Scientist: The surface our nanobody covers is a mostly helical patch of a bacterial HTH arsR-type domain-containing protein, mixing hydrophobic side chains with arginines.

The target is: MDSSHAVRALSALSQETRLAVFRLLVRAGSEGLAAGRIAEALGVALPTLSFHLKELAQAGLVTSRAQSRFVIYTADYDQMSALLGFLTENCCRGIAAADPATDACCEPVGACEGTPS

The starting binder, numbered sequentially rather than by an antibody scheme, is: QVQLQESGGGLVQAGGSLRLSCVASGRSIEDDVNVWFRQAPGKERKFVAAILDDMTFYAESVKGRFTISRDNAKNTVHLQMNSLKPEDTAVYYCHSFDARYMREYWGKGTQVTVSS

Structure prediction before any mutation:
């Protein structure tokens, strides 16, 4: 994930309704939720929710599929993991250059490869 | 067996306050979406407020007057209702939605009557 993609993802999450929708979909896991269920659970009108789901989808945070007569939305787990990886790369506890021990929190394979020399 | 039990309803004068409580038994509700709905006579059930984690949502008609909260230690959801109006008269239902397992639970409801 590059920095411009990360900015778009963070911008999509920087709204109370979109954040709640995303966290609810994370809980629903791979099963996901239909828009009507999300709207009912959070008290959001369907046209408003559709706009928020579109914003999340355009940022790569949510995907959808047809299942029976419903469109089911799911959080994109790989994109969420990539965003978290981008945010924590080379910067554990905000002191990346001061302590070699902070390399332990960047220890995932490939996590530090994004540091230019 | 999961049960949601509302309490705290009653008759109150316009401008008054009530505090509703919904006590859950049989499972923890702290990971659910906890919702208050209300149904006035002859009308469909309408959303009032919801809490997910620490995020809260309100119907426009109650924003600024009602406050939803959750006490996880007591497995209880509250609705503080201030500045009550006659149009707030309804049966108030506690609802808990567990998105992890696609399960929902409903209380029996508690009557709130606001006289002018």
């Amino acid at each position: 994930m590059d920095s411009s993609h990360a900015v778009r993802a963070l911008s999509a999450l920087s709204q109370e309704t979109r954040l709640a929708v995303f966290r609810l979909l994370v809980r629903a896991g791979s099963e996901g939720l239909a828009a009507g269920r999300i709207a009912e659970a959070l008290g959001v009108a369907l046209p408003t929710l559709s706009f928020h789901l579109k914003e999340l989808a355009q940022a790569g945070l949510v995907t959808s599929r047809a299942q029976s007569r419903f469109v089911i939305y799911t959080a994109d787990y790989d994109q969420m993991s990539a965003l978290l990886g981008f945010l924590t790369e080379n910067c554990c506890r905000g002191i990346a250059a001061a302590d070699p021990a902070t390399d332990a929190c960047c220890e995932p394979v490939g996590a530090c490869e994004g540091t230019p020399s | 067996q999961v049960q949601l039990q509302e309490s705290g309803g009653g008759l109150v004068q316009a401008g008054g306050s009530l505090r509703l409580s919904c006590v859950a038994s049989g499972r923890s509700i702290e990971d659910d979406v906890n919702v208050w709905f209300r149904q006035a006579p002859g009308k469909e059930r309408k959303f009032v407020a919801a809490i997910l984690d620490d995020m809260t949502f309100y119907a426009e008609s109650v924003k600024g007057r009602f406050t939803i909260s959750r006490d996880n230690a007591k497995n209880t959801v509250h609705l503080q209702m201030n500045s009550l109006k006659p149009e707030d008269t309804a049966v108030y239902y506690c609802h808990s939605f567990d998105a992890r397992y696609m399960r929902e639970y409903w209380g029996k409801g508690t009557q709130v009557t606001v006289s002018s």

Colleague: Every structure and binding effect here is computed, not measured.

Scientist: Binder Phe97, in CDR3, rests on target Leu33 and Arg37. With Phe97 to Leu, does the variant hold on as well as before?

Colleague: No, it is predicted to hold less well. Leucine only grazes target Ala41, probably lacking the ring's reach. The starting design remains the current lead.

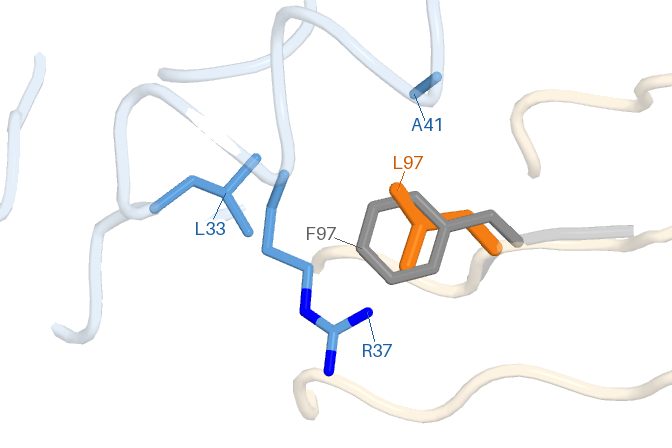
Phe97 to Leu near target Leu33, Arg37 and Ala41, with the old side chain gray, the new orange and target residues blue. These views use one predicted model apiece and draw its polar contacts as dashes; the text counts only contacts that most of the models share.

Scientist: Binder Asp31, in CDR1, makes a backbone hydrogen bond to target Arg27, while Ala50, in CDR2, brushes target Ala41. Tell me whether combining Asp31 to Ser, Ala50 to Phe and Phe97 to Leu affects binding.

Colleague: It seems to: predicted binding weakens sharply, with no reliable pose. Leu97 is unfavorable alone, but the further loss can't be assigned to one edit.

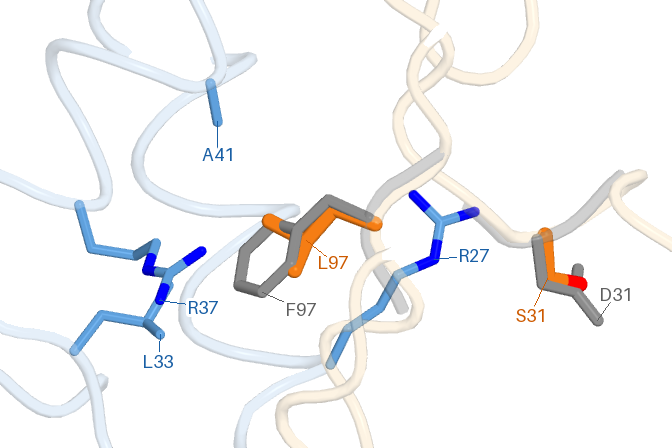
Phe97 to Leu and Asp31 to Ser, overlaid on the earlier pose near target Arg27, Leu33, Arg37 and Ala41.

Scientist: In CDR2, Phe57 lies against target Glu16, Thr17, Ala20 and Leu42. Estimate whether Phe57 to Val improves, impairs or maintains binding.

Colleague: It likely impairs it severely. No convincing complex emerges, perhaps because valine cannot span that patch.

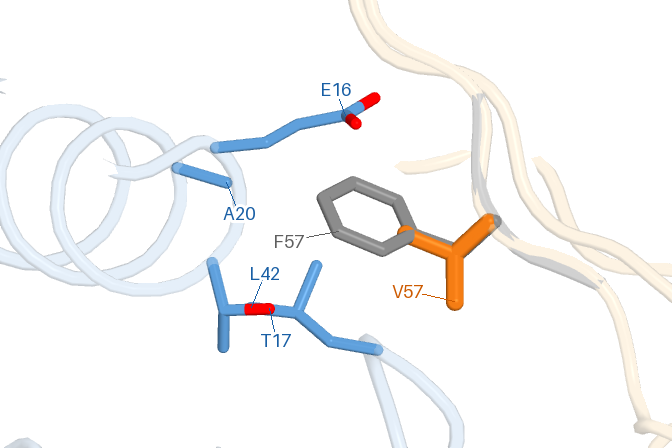
Phe57 to Val, overlaid on the earlier pose near target Glu16, Thr17, Ala20 and Leu42.

Scientist: Asp31 has that backbone bond to target Arg27. Does Asp31 to Tyr undermine what the current lead does well?

Colleague: No, it is predicted to build on it and becomes the current lead. The bond persists, binder Ala99 gains contact with Arg27, and Phe57 loses target Glu16. These small shifts don't clearly explain the gain.

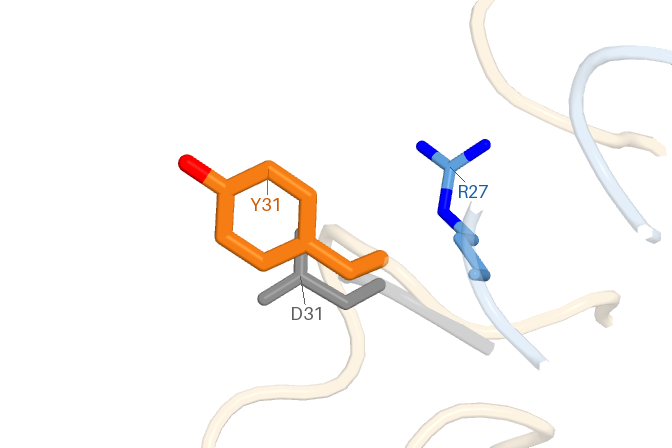
Asp31 to Tyr beside target Arg27.

Scientist: Arg100, in CDR3, leans on target Arg27. Determine whether Arg100 to Glu retains, exceeds or falls short of the current lead's binding.

Colleague: It falls far short in the prediction, without a dependable pose. Opposite charges look attractive, but binder Asp53 already pairs with Arg27, and arginine's long chain may supply useful packing.

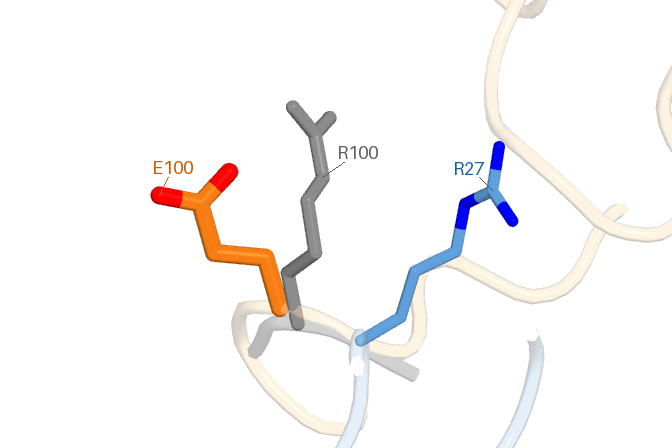
Arg100 to Glu, overlaid on the earlier pose near target Arg27.

Scientist: Tyr31 bonds to target Arg27, CDR2's Leu52 touches target Ala20 and Leu24, and Phe57 covers Ala20 and Leu42. With Tyr31 to Ile, Leu52 to Phe and Phe57 to Trp, does the variant hold as well?

Colleague: No, its predicted hold is much weaker. Ile31 keeps the bond and packs against Arg27, Phe52 adds target Arg23 and Arg27, and Trp57 hydrogen-bonds to target Thr17. However, binder Ala99 and Met102 lose contacts, so the added bulk may unseat CDR3.

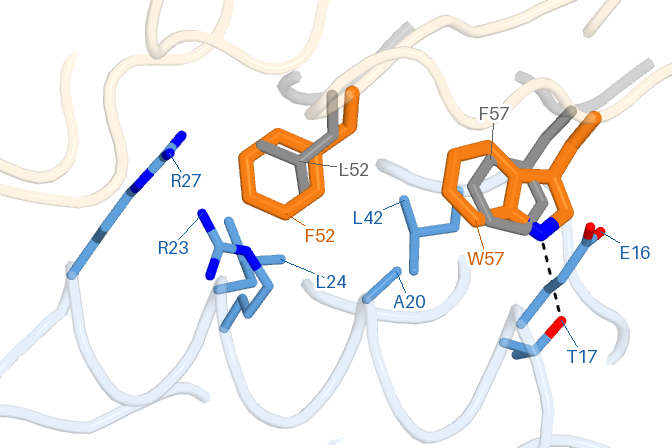
Phe57 to Trp and Leu52 to Phe amid target Glu16, Thr17, Ala20, Arg23, Leu24, Arg27 and Leu42.

Scientist: Besides Tyr31's bond, CDR2's Asp53 forms salt bridges with target Arg23 and Arg27, and CDR3's Ala99 touches target Arg27 and Ala28. Do Tyr31 to His, Asp53 to Glu and Ala99 to Leu together affect binding?

Colleague: They seem to: modelled binding drops steeply and the placement is uncertain. A longer acid could misalign the bridges, or leucine could crowd the helix.

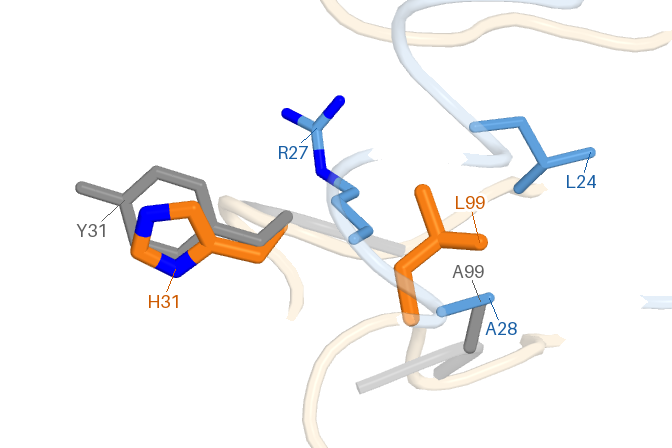
Ala99 to Leu and Tyr31 to His, overlaid on the earlier pose near target Leu24, Arg27 and Ala28.

Scientist: Glu104, in CDR3, forms a salt bridge with target Arg37. What is your estimate for Glu104 to Asp?

Colleague: It likely improves binding, and joins Tyr31 in the current lead. The bridge survives, though binder Met102 loses target Glu31. The shorter acid may hold the pairing with less flexibility.

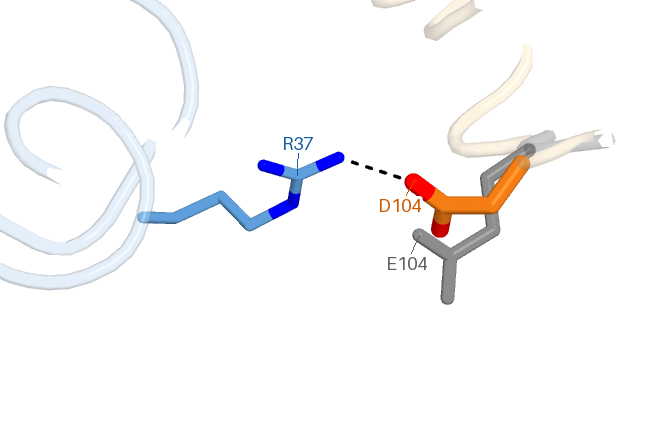
Glu104 to Asp beside target Arg37.

Scientist: CDR1's Val33 contacts target Leu24 and Ala41, Asp53 bridges the two arginines, and CDR2's Met55 covers target Leu19 and Ala20. Do Val33 to Trp, Asp53 to Trp and Met55 to Tyr undermine the current lead?

Colleague: Yes, badly, according to the prediction, which finds no trustworthy arrangement. Three aromatics may overfill the interface while removing the acid those arginines pair with.

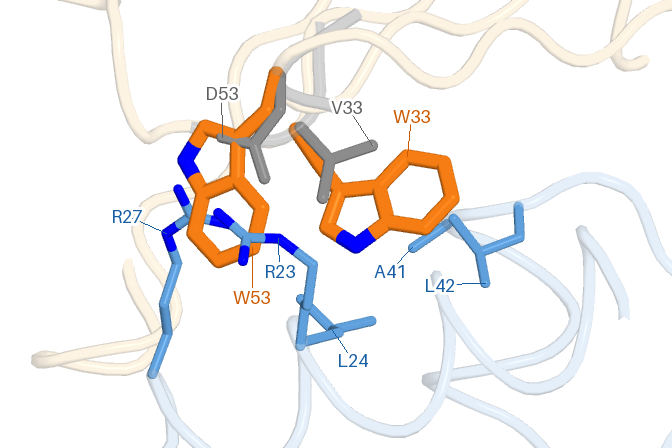
Val33 to Trp and Asp53 to Trp, overlaid on the earlier pose near target Arg23, Leu24, Arg27, Ala41 and Leu42.

Scientist: Phe97 still sits on target Leu33 and Arg37. Does Phe97 to Ile retain, exceed or fall short of the current lead's binding?

Colleague: It is predicted to fall far short. Isoleucine meets target Ala41 instead, the binder shifts, and Met102 loses target Ala28. As with leucine, greasiness alone seems a poor substitute for a flat ring.

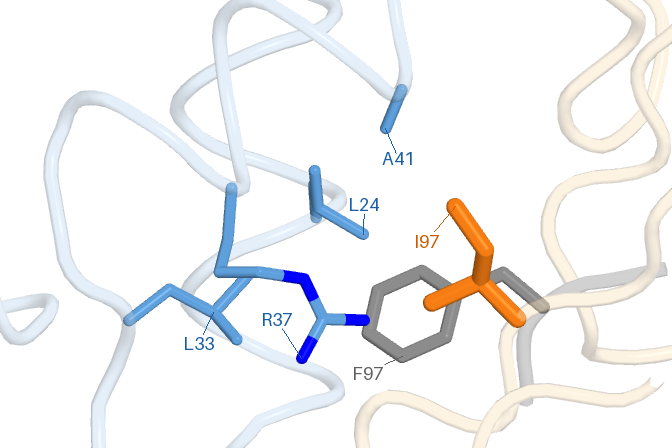
Phe97 to Ile near target Leu24, Leu33, Arg37 and Ala41.

Scientist: Phe57 now touches target Thr17, Ala20 and Leu42. Does the Phe57 to Tyr variant hold on as well?

Colleague: No, far less well in the model, with no credible pose. The hydroxyl may not fit, suggesting this spot needs phenylalanine's particular size and nonpolar edge.

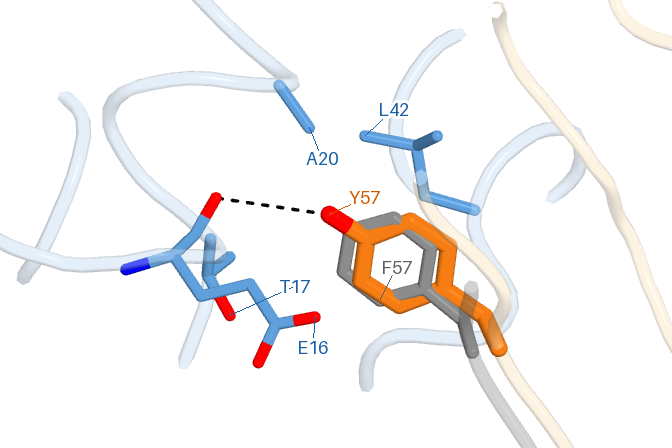
Phe57 to Tyr near target Glu16, Thr17, Ala20 and Leu42.

Scientist: Ala99 lies against target Arg27 and Ala28. Tell me whether Ala99 to Ile affects binding.

Colleague: It seems to: predicted binding weakens greatly, and no pose is well supported. There is probably too little room beside the helix.

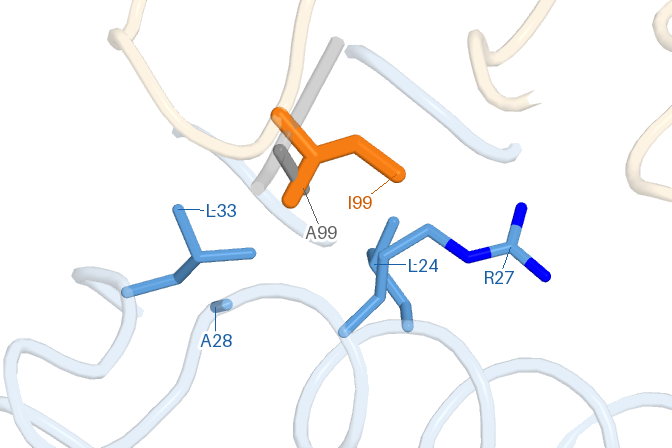
Ala99 to Ile near target Leu24, Arg27, Ala28 and Leu33.

Scientist: Val33 rests on target Leu24 and Ala41. Would Val33 to Ala improve, impair or maintain binding?

Colleague: It likely maintains it, so the current lead keeps valine. Alanine only skims Ala41, but binder Val35 picks up Ala41 and Leu52 reaches target Leu42, which may compensate.

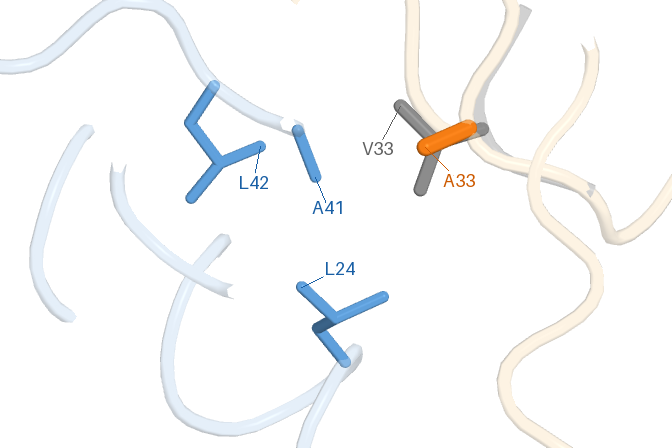
Val33 to Ala near target Leu24, Ala41 and Leu42.

Scientist: Leu52 covers target Ala20 and Leu24. Does Leu52 to Arg undermine the current lead?

Colleague: Yes, the predicted loss is large, and the binder finds no clear seat. A long positive side chain probably suits neither that hydrophobic spot nor the neighboring target arginines.

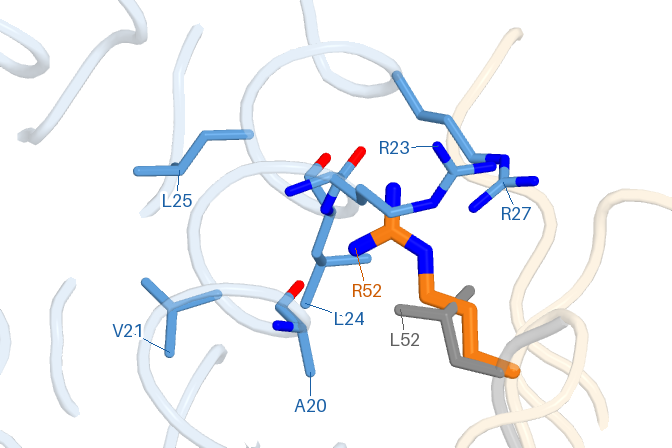
Leu52 to Arg, overlaid on the earlier pose near target Ala20, Val21, Arg23, Leu24, Leu25 and Arg27.

Scientist: Tyr31, Asp53 and Ala99 all meet target Arg27. How does a variant with Tyr31 to Trp, Asp53 to Ser and Ala99 to Leu compare with the current lead?

Colleague: Its predicted binding falls far short, with the pose unresolved. Serine cannot form the salt bridges, and leucine may crowd position 99, though neither effect is isolated.

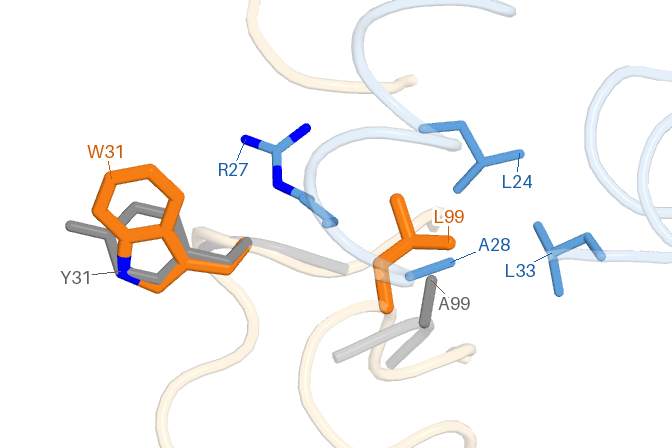
Ala99 to Leu and Tyr31 to Trp, overlaid on the earlier pose near target Leu24, Arg27, Ala28 and Leu33.

Scientist: Tyr31 bonds to target Arg27, Leu52 touches target Ala20 and Leu24, and CDR3's Met102 touches target Ala28 and Leu33. With Tyr31 to Asn, Leu52 to Val and Met102 to Gln, does the variant hold as well?

Colleague: Yes, and it is predicted to hold even better, so all three enter the current lead. Asn31 keeps the backbone bond, while Val52 only brushes target Ala20, Arg27 and Leu42. Gln102 stays on Leu33 and hydrogen-bonds to the backbone of target Gly32, and binder Ala99 moves onto Leu24. The new bond may help, but no edit earns the credit alone.

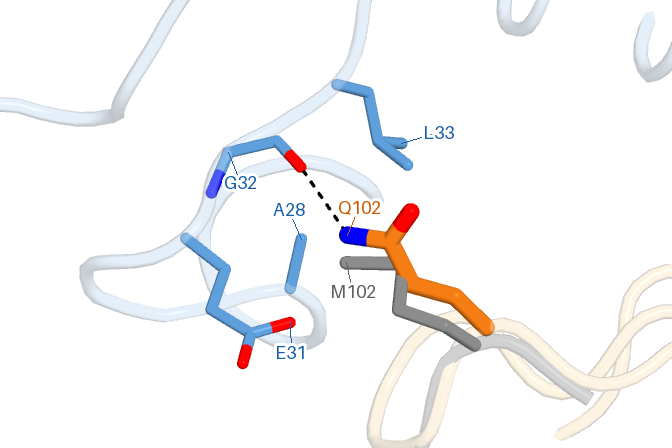
Met102 to Gln near target Ala28, Glu31, Gly32 and Leu33.

Scientist: Given Gln102's contacts with target Gly32 and Leu33, does Gln102 to Leu affect binding?

Colleague: It seems to: computed binding weakens greatly. Leucine scarcely reaches either residue and has no side-chain hydrogen bond to offer. This loop appears to favor a long, unbranched side chain, ideally with a polar tip.

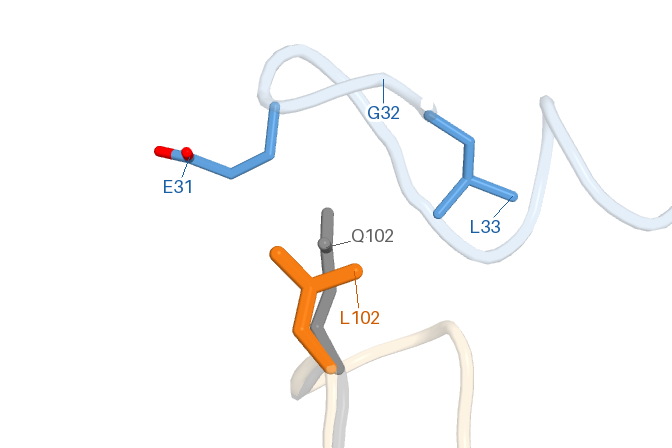
Gln102 to Leu near target Glu31, Gly32 and Leu33.

Scientist: Ala99 now sits on target Leu24. Estimate the effect of Ala99 to Gln.

Colleague: It likely impairs binding severely. The binder adopts a different pose, with Gln99 against target Val71 and Tyr73 and hydrogen-bonded to the latter. Again, the original site seems too tight for a larger residue.

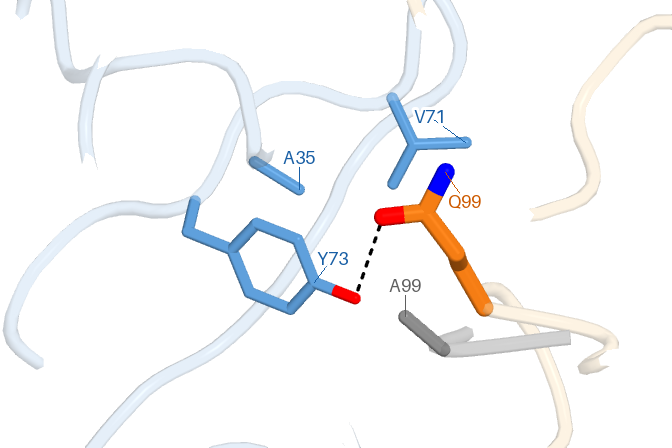
Ala99 to Gln near target Ala35, Val71 and Tyr73, with the old binder overlaid on the new pose.

Scientist: Which design is best overall?

Colleague: The one carrying Asp31 to Asn, Leu52 to Val, Met102 to Gln and Glu104 to Asp. It is predicted to bind far better than the start, with a confidently modelled interface.

Its sequence is: QVQLQESGGGLVQAGGSLRLSCVASGRSIENDVNVWFRQAPGKERKFVAAIVDDMTFYAESVKGRFTISRDNAKNTVHLQMNSLKPEDTAVYYCHSFDARYQRDYWGKGTQVTVSS

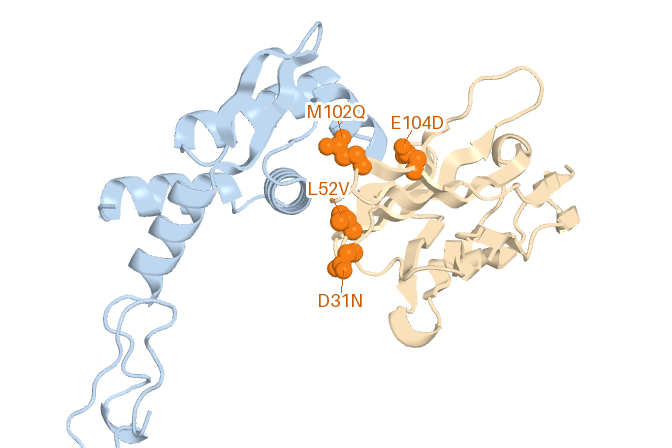
The final complex, with the target pale blue, the binder pale orange and side chains differing from the start as orange spheres.

Scientist: What does this target want from a binder?

Colleague: The predictions favor phenylalanine at binder position 57, over target Thr17, Ala20 and Leu42, and at 97, over target Leu33 and Arg37. They favor Asp104 opposite target Arg37, Arg100 against target Arg27, and Gln102 reaching the target's Gly32 backbone. Asp53 pairs with target Arg23 and Arg27, though it is never edited alone.

Binder position 99 does best as alanine, 52 suits a modest hydrophobic residue, and 33 tolerates valine or alanine. Position 31 keeps its backbone bond with several side chains. The predictions argue against replacing either phenylalanine, enlarging 99, or putting positive charge at 52, negative charge at 100 or leucine at 102.